# Designing a minibinder for an XRE family transcriptional regulator

The target was an XRE family transcriptional regulator from Eubacteriales, or possibly one domain of it.

Target sequence: MAKVTGEKRDSLSKVEKGLGVKELKFRLSFGAEDMHYPGEMISGCKLMEKCIDCCTEMCNIRDNGDGGLIVHTEADIVDSVHMLDAVEIICWSIKDGSRSRVYGYEMYKTSEYDQKTDRSEVFDEPVLAVKGTVVFVVDDPQ

Starting minibinder: MVLQVFDPDGRLVPLPVDDDLLRVIRRASYSAARHAEEAEVRFDDEDDDVRVAFSRDPDGNLVVLIIVDGETFRFTLER

All structures and binding outcomes here were computed, not measured.

## 1. Binder positions 23 and 38

The first variant changed arginine 23 to glutamate and glutamate 38 to threonine; predicted binding dropped sharply. In the starting design, helical Arg23 rested against target Asn64, while Glu38, on the binder's third strand, made a backbone hydrogen bond and a salt bridge with target Arg27. The variant had no reliable placement on the target. Threonine cannot form that salt bridge, but either swap could have been responsible.

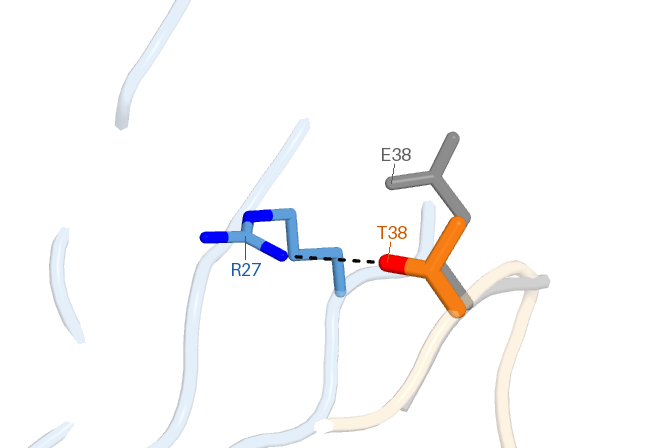
Glutamate 38 to threonine beside target Arg27, with the old side chain gray, the new one orange and target residues blue. Here and below, any dashes link polar atoms that lie close in one sampled model; a bond that most other predictions lack is treated as absent in the text.

## 2. Binder positions 14 and 48

Upon swapping proline 14 to glutamate and aspartate 48 to isoleucine, the complex was predicted to form more readily. Neither original residue had a lasting target contact. Glu14, on the second strand, lay against target Met1 and Lys3 and made backbone hydrogen bonds with target Ala2 and Val4, plausibly helped by the amide hydrogen that proline lacks. Ile48, in a loop, gave target Ser11 and Lys14 a nonpolar neighbor. Both swaps were kept, making this the current lead.

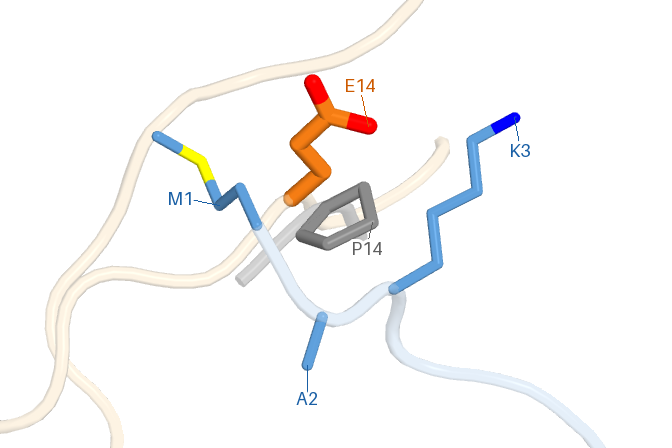
Proline 14 to glutamate, with target Met1, Ala2 and Lys3.

## 3. Binder positions 14 and 23

Against the current lead, a variant changing glutamate 14 to arginine and arginine 23 to glutamate came out lower in predicted binding. Arg14 lost the pairing with the target's N-terminus and only grazed target Arg9; its positive charge may have suited this basic segment poorly. Glu23 gave up the hydrogen bond and packing with target Asn64, although binder Arg27 took up similar contacts.

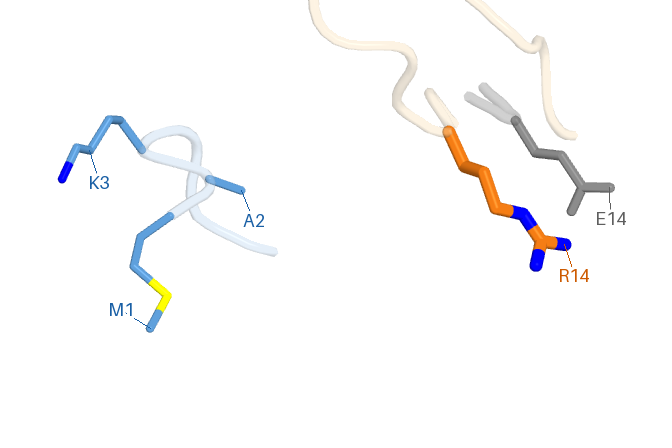
Glutamate 14 to arginine, with target Met1, Ala2 and Lys3.

## 4. Binder positions 40 and 71

With glutamate 40 changed to glycine and glutamate 71 to histidine, modelled binding fell steeply. Both glutamates sat on strands and formed salt bridges, Glu40 with target Arg27 and Glu71 with target Lys8. Glu40 also paired its backbone with target Lys25. No dependable complex emerged, perhaps because both negative charges were gone and glycine tends to loosen a strand.

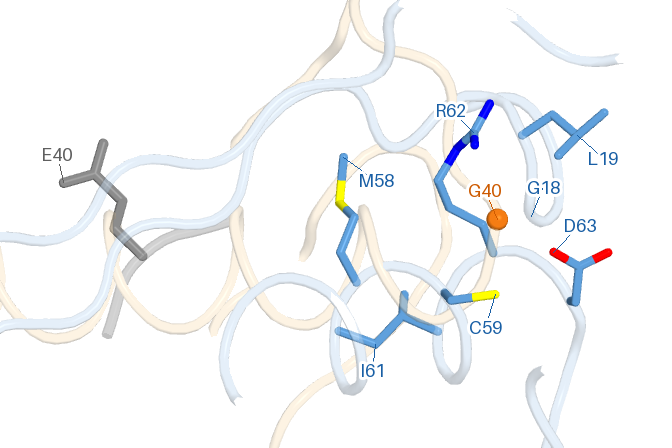
Glutamate 40 to glycine, with the variant laid onto the earlier design's pose and target residues including Leu19, Met58 and Ile61.

## 5. Binder positions 21 and 35

After swapping leucine 21 to valine and histidine 35 to lysine, both in the first helix, the complex was expected to form less readily. The shorter Val21 touched target Val15 instead of Leu12. Lys35 stayed against target Phe26 and Asp53 but lost histidine's packing and hydrogen bond with target Glu57, despite its complementary charge. A poorer fit at either position could explain the decline.

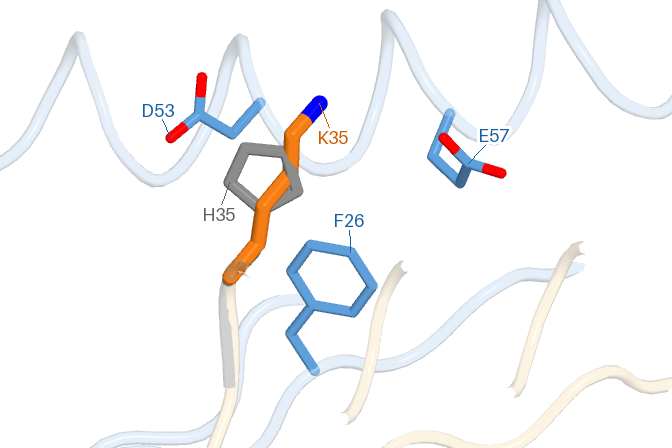
Histidine 35 to lysine, with target Phe26, Asp53 and Glu57.

## 6. Binder positions 16 and 37

A variant changing proline 16 to methionine and glutamate 37 to aspartate roughly matched the current lead in predicted binding and was not kept. Met16, on the second strand, retained target Arg9 but left Val4. Asp37, on the third, preserved the backbone bond to target Arg27 and the contact with Leu28, but no longer hydrogen-bonded to target Ser29. Binder Arg42 also lost its salt bridge to target Glu23. These lost contacts therefore seemed dispensable.

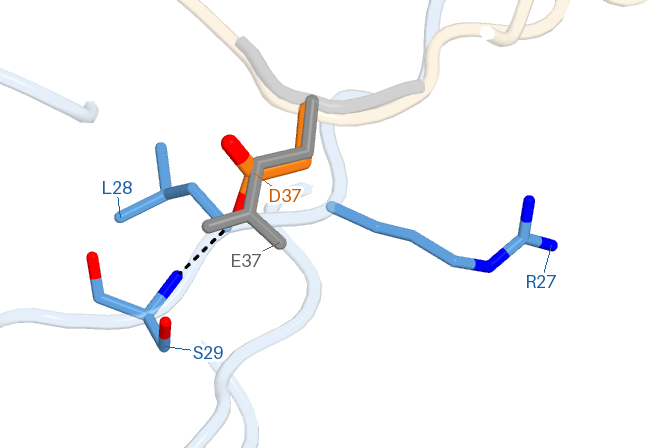
Glutamate 37 to aspartate, with target Arg27, Leu28 and Ser29.

## 7. Binder positions 4 and 36

Glutamine 4 to histidine was tried with alanine 36 to isoleucine; binding dropped heavily, according to the model. Gln4, on the first strand, had touched target Met1, and Ala36 had nestled against target Phe26 from the loop preceding the third strand. The variant found no convincing position. Branched isoleucine may have crowded that loop, though the histidine could also have contributed.

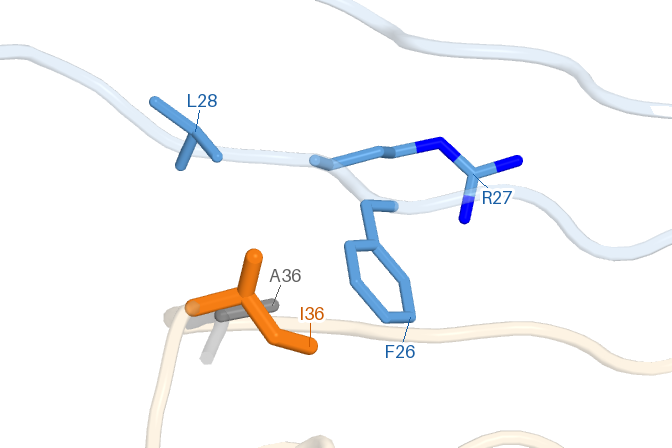
Alanine 36 to isoleucine, with target Phe26, Arg27 and Leu28.

## 8. Binder positions 23 and 37

Upon swapping arginine 23 to glutamine and glutamate 37 to histidine, the modelled complex formed less readily. Gln23 lost hold of target Asn64. His37 kept its backbone pairing and contact with target Leu28, but merely leaned on target Ser29 where glutamate had hydrogen-bonded. Since aspartate had shed those bonds without evident cost, the loss of Arg23 or the histidine ring itself was the likelier cause.

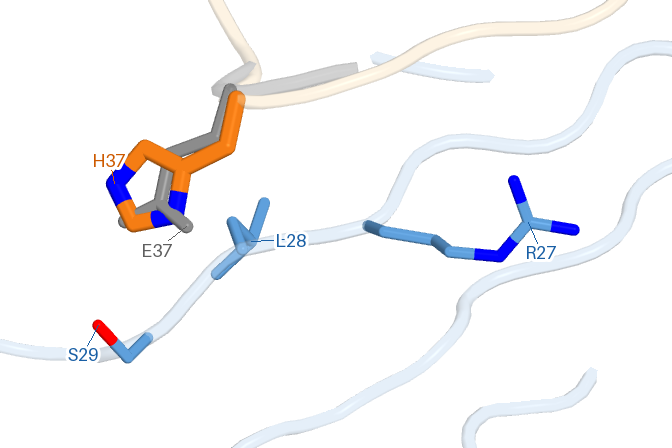
Glutamate 37 to histidine, with target Arg27, Leu28 and Ser29.

## 9. Binder position 4

Compared with the current lead, the glutamine 4 to serine variant was about equal in predicted binding. The small polar serine only brushed target Met1, suggesting that glutamine's closer contact added little. Gln4 was retained.

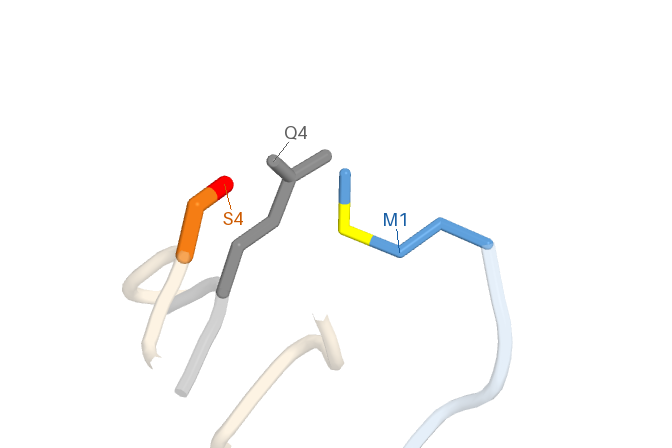
Glutamine 4 to serine beside target Met1.

## 10. Binder position 20

With aspartate 20 changed to threonine, predicted binding held steady. This residue, early in the first helix, exchanged contact with target Lys17 for Leu19, a reasonable partner for threonine's methyl group. Elsewhere, binder Asp18 gained a backbone hydrogen bond to target Glu16 while approaching its like charge, and binder His35 lost its hydrogen bond to target Glu57. The changes were minor or offsetting, and Asp20 stayed.

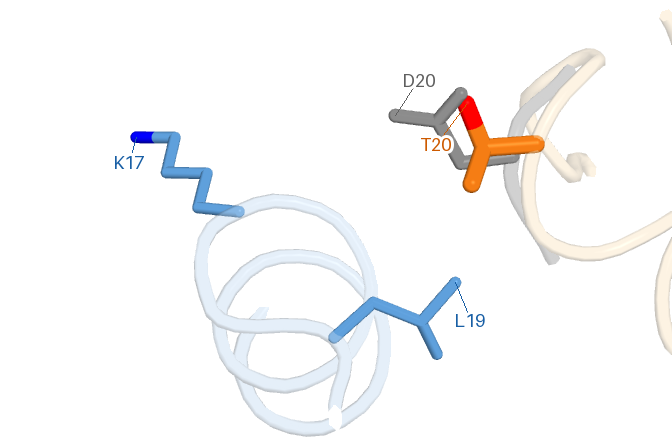
Aspartate 20 to threonine, with target Lys17 and Leu19.

## 11. Binder positions 35 and 41

Upon swapping histidine 35 to arginine and valine 41 to arginine, the complex was predicted to form far less readily. His35 had fitted against target Phe26, Asp53 and Glu57, and Val41, on the third strand, against target Val21. The variant's placement was uncertain. A long, charged side chain probably suited the nonpolar site at 41 badly, although its effect was not isolated.

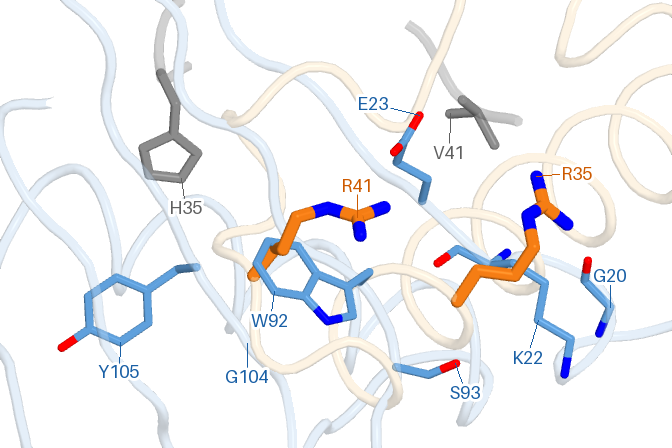
Histidine 35 to arginine and valine 41 to arginine, with the variant laid onto the earlier design's pose and target residues including Gly20, Lys22, Glu23 and Trp92.

## 12. Binder positions 48 and 71

Measured against the current lead by prediction alone, a variant changing isoleucine 48 to histidine and glutamate 71 to leucine bound less well. His48 kept target Ser11 but lost Lys14, and uncharged Leu71 forfeited the salt bridge and packing with target Lys8. Binder Val13 and Glu14 also lost contacts with the target's N-terminus, suggesting that this whole edge had loosened.

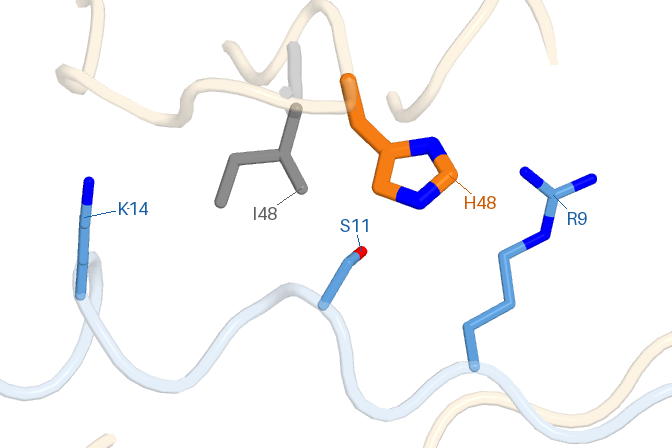
Isoleucine 48 to histidine, with target Arg9, Ser11 and Lys14.

## 13. Binder position 4

Glutamine 4 to leucine was tried alone; modelled binding dropped. Leu4 did not engage target Met1, and binder Arg23 stopped packing against target Asn64. Serine had nearly abandoned Met1 without penalty, so the local contacts did not readily explain this result.

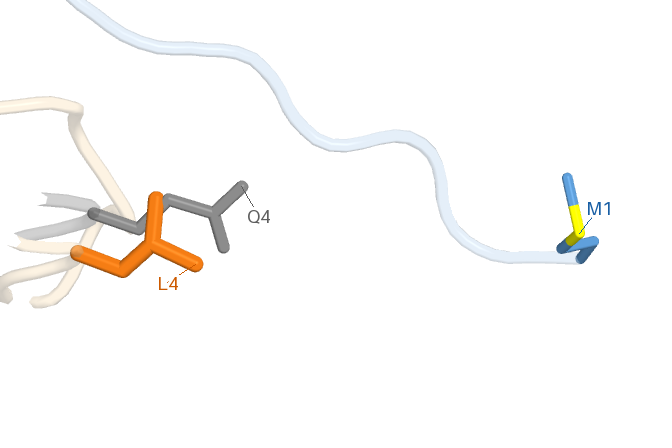
Glutamine 4 to leucine, with target Met1.

## 14. Binder positions 32 and 41

After swapping alanine 32 to threonine and valine 41 to leucine, the complex was expected to form more readily. Position 32, in the first helix, made no persistent target contact before or after. Leu41 kept target Val21 and also reached Leu24. Fuller hydrophobic packing was a plausible explanation, though an indirect effect of threonine could not be excluded. This variant became the current lead.

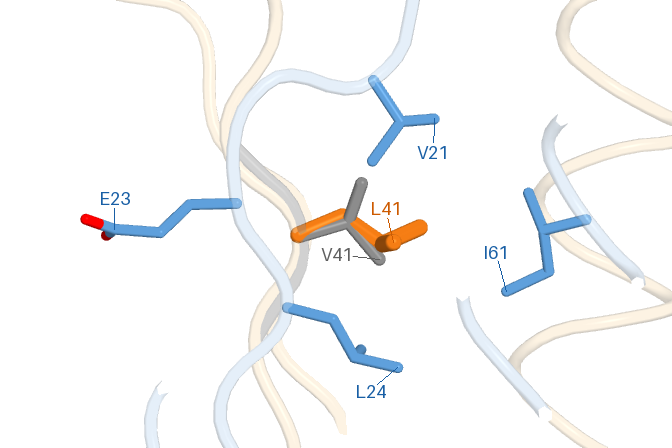
Valine 41 to leucine, with target Val21, Glu23, Leu24 and Ile61.

## 15. Binder positions 40 and 43

A variant changing glutamate 40 to arginine and phenylalanine 43 to methionine fell far below the current lead in predicted binding. Arg40 put a positive charge where the salt bridge to target Arg27 had been. Met43 removed an aromatic ring, on the same strand, that had covered target Val15 and Val21. Either could have accounted for the absence of a well-defined complex.

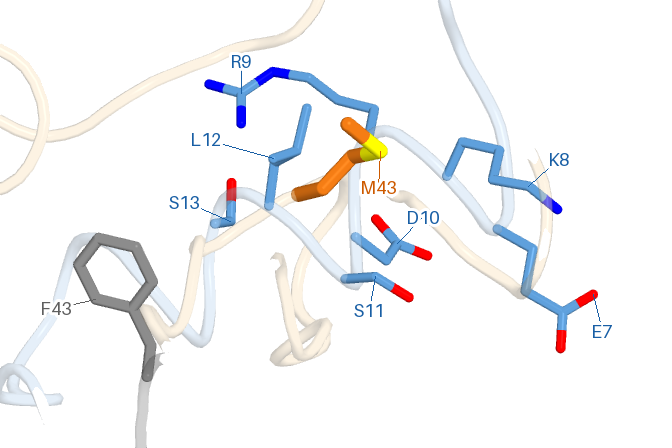
Phenylalanine 43 to methionine, with the variant laid onto the earlier design's pose and target residues Glu7 through Ser13.

## 16. Binder positions 17 and 40

With valine 17 changed to threonine and glutamate 40 to lysine, predicted binding plunged, and no trustworthy arrangement was found. Val17, on the second strand, had only skimmed target Glu16, whereas Glu40 had engaged target Lys25 and Arg27. Glycine, arginine and lysine at 40 had all accompanied large losses, pointing to a need for the acid, although each came with another swap.

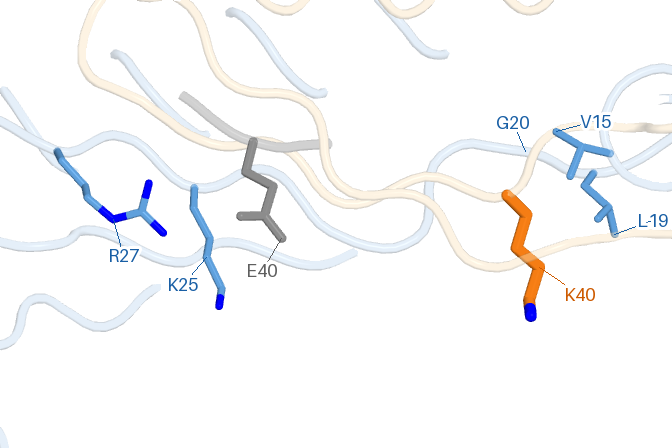
Glutamate 40 to lysine, with the variant laid onto the earlier design's pose and target residues including Lys25 and Arg27.

## 17. Binder position 50

Upon swapping valine 50 to leucine, the modelled complex formed more readily. From the fourth strand, valine had touched target Leu12 and Val15; leucine touched only Val15, and binder Val68 lost contact with target Lys8. The contacts thus did not explain the gain, which may have reflected a snugger fit or better packing within the binder. The variant became the current lead.

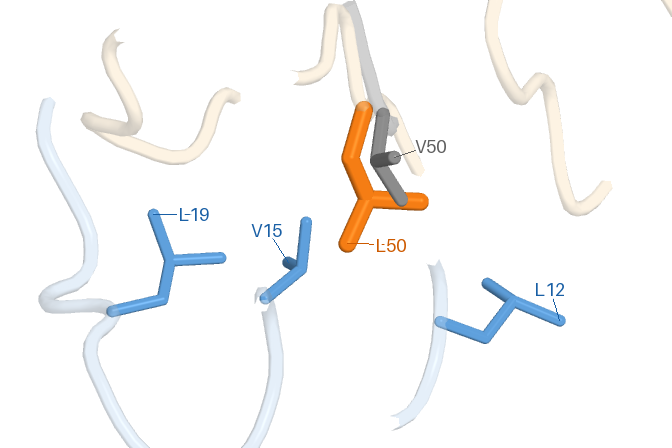
Valine 50 to leucine, with target Leu12, Val15 and Leu19.

## 18. Binder positions 42 and 48

Relative to the current lead, a variant changing arginine 42 to phenylalanine and isoleucine 48 to threonine was much weaker in predicted binding. Phe42 kept the third strand's backbone bonds to target Lys22 and Glu23 and added packing against Glu23 and Lys25. Thr48 hydrogen-bonded to target Ser11 instead of packing against it, while binder Arg27 lost its bond to the target's Gly65 backbone. These modest shifts did not account for so large a decline.

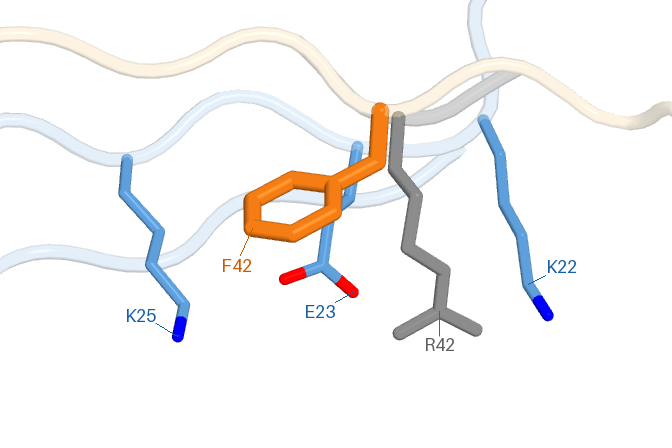
Arginine 42 to phenylalanine, with target Lys22, Glu23 and Lys25.

## What the target asked of a binder

The best design came from variant 17 and carried Glu14, Thr32, Leu41, Ile48 and Leu50. It was predicted to bind far better than the starting design, with a confidently modelled interface.

Final minibinder: MVLQVFDPDGRLVELPVDDDLLRVIRRASYSTARHAEEAELRFDDEDIDLRVAFSRDPDGNLVVLIIVDGETFRFTLER

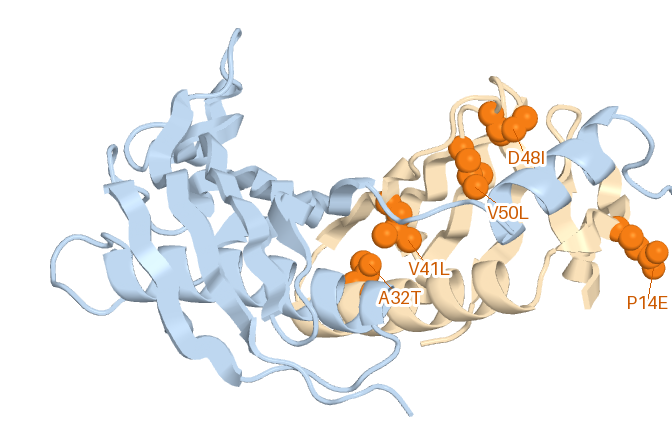
The final complex, with the target pale blue, the binder pale orange and side chains that differ from the start as orange spheres.

The predictions favored a binder whose residues 37 to 44 paired backbone to backbone with target Gly20 to Arg27. Along that stretch they favored acids at 38 and 40, near target Arg27, although only Glu38 held the salt bridge in the final model. Nonpolar binder residues Leu41, Phe43 and Leu50 covered target Leu24, Val21 and Val15, respectively, and small Ala36 sat against target Phe26.

Around this core, the preferred binder had Glu14 pairing with the target's N-terminus, nonpolar Ile48 on target Ser11 and acidic Glu71 opposite target Lys8. Its helix offered Arg23 and Arg27 to target Asn64, and His35 to target Phe26, Asp53 and Glu57.

The predictions disfavored positive charge at binder positions 14, 35, 40 and 41, bulk at 36, polar residues at 48, and the loss of Arg23, Arg42 or Glu71. These cautions came from paired swaps and so remained inferences. Only leucine at 4 was shown to lower predicted binding on its own.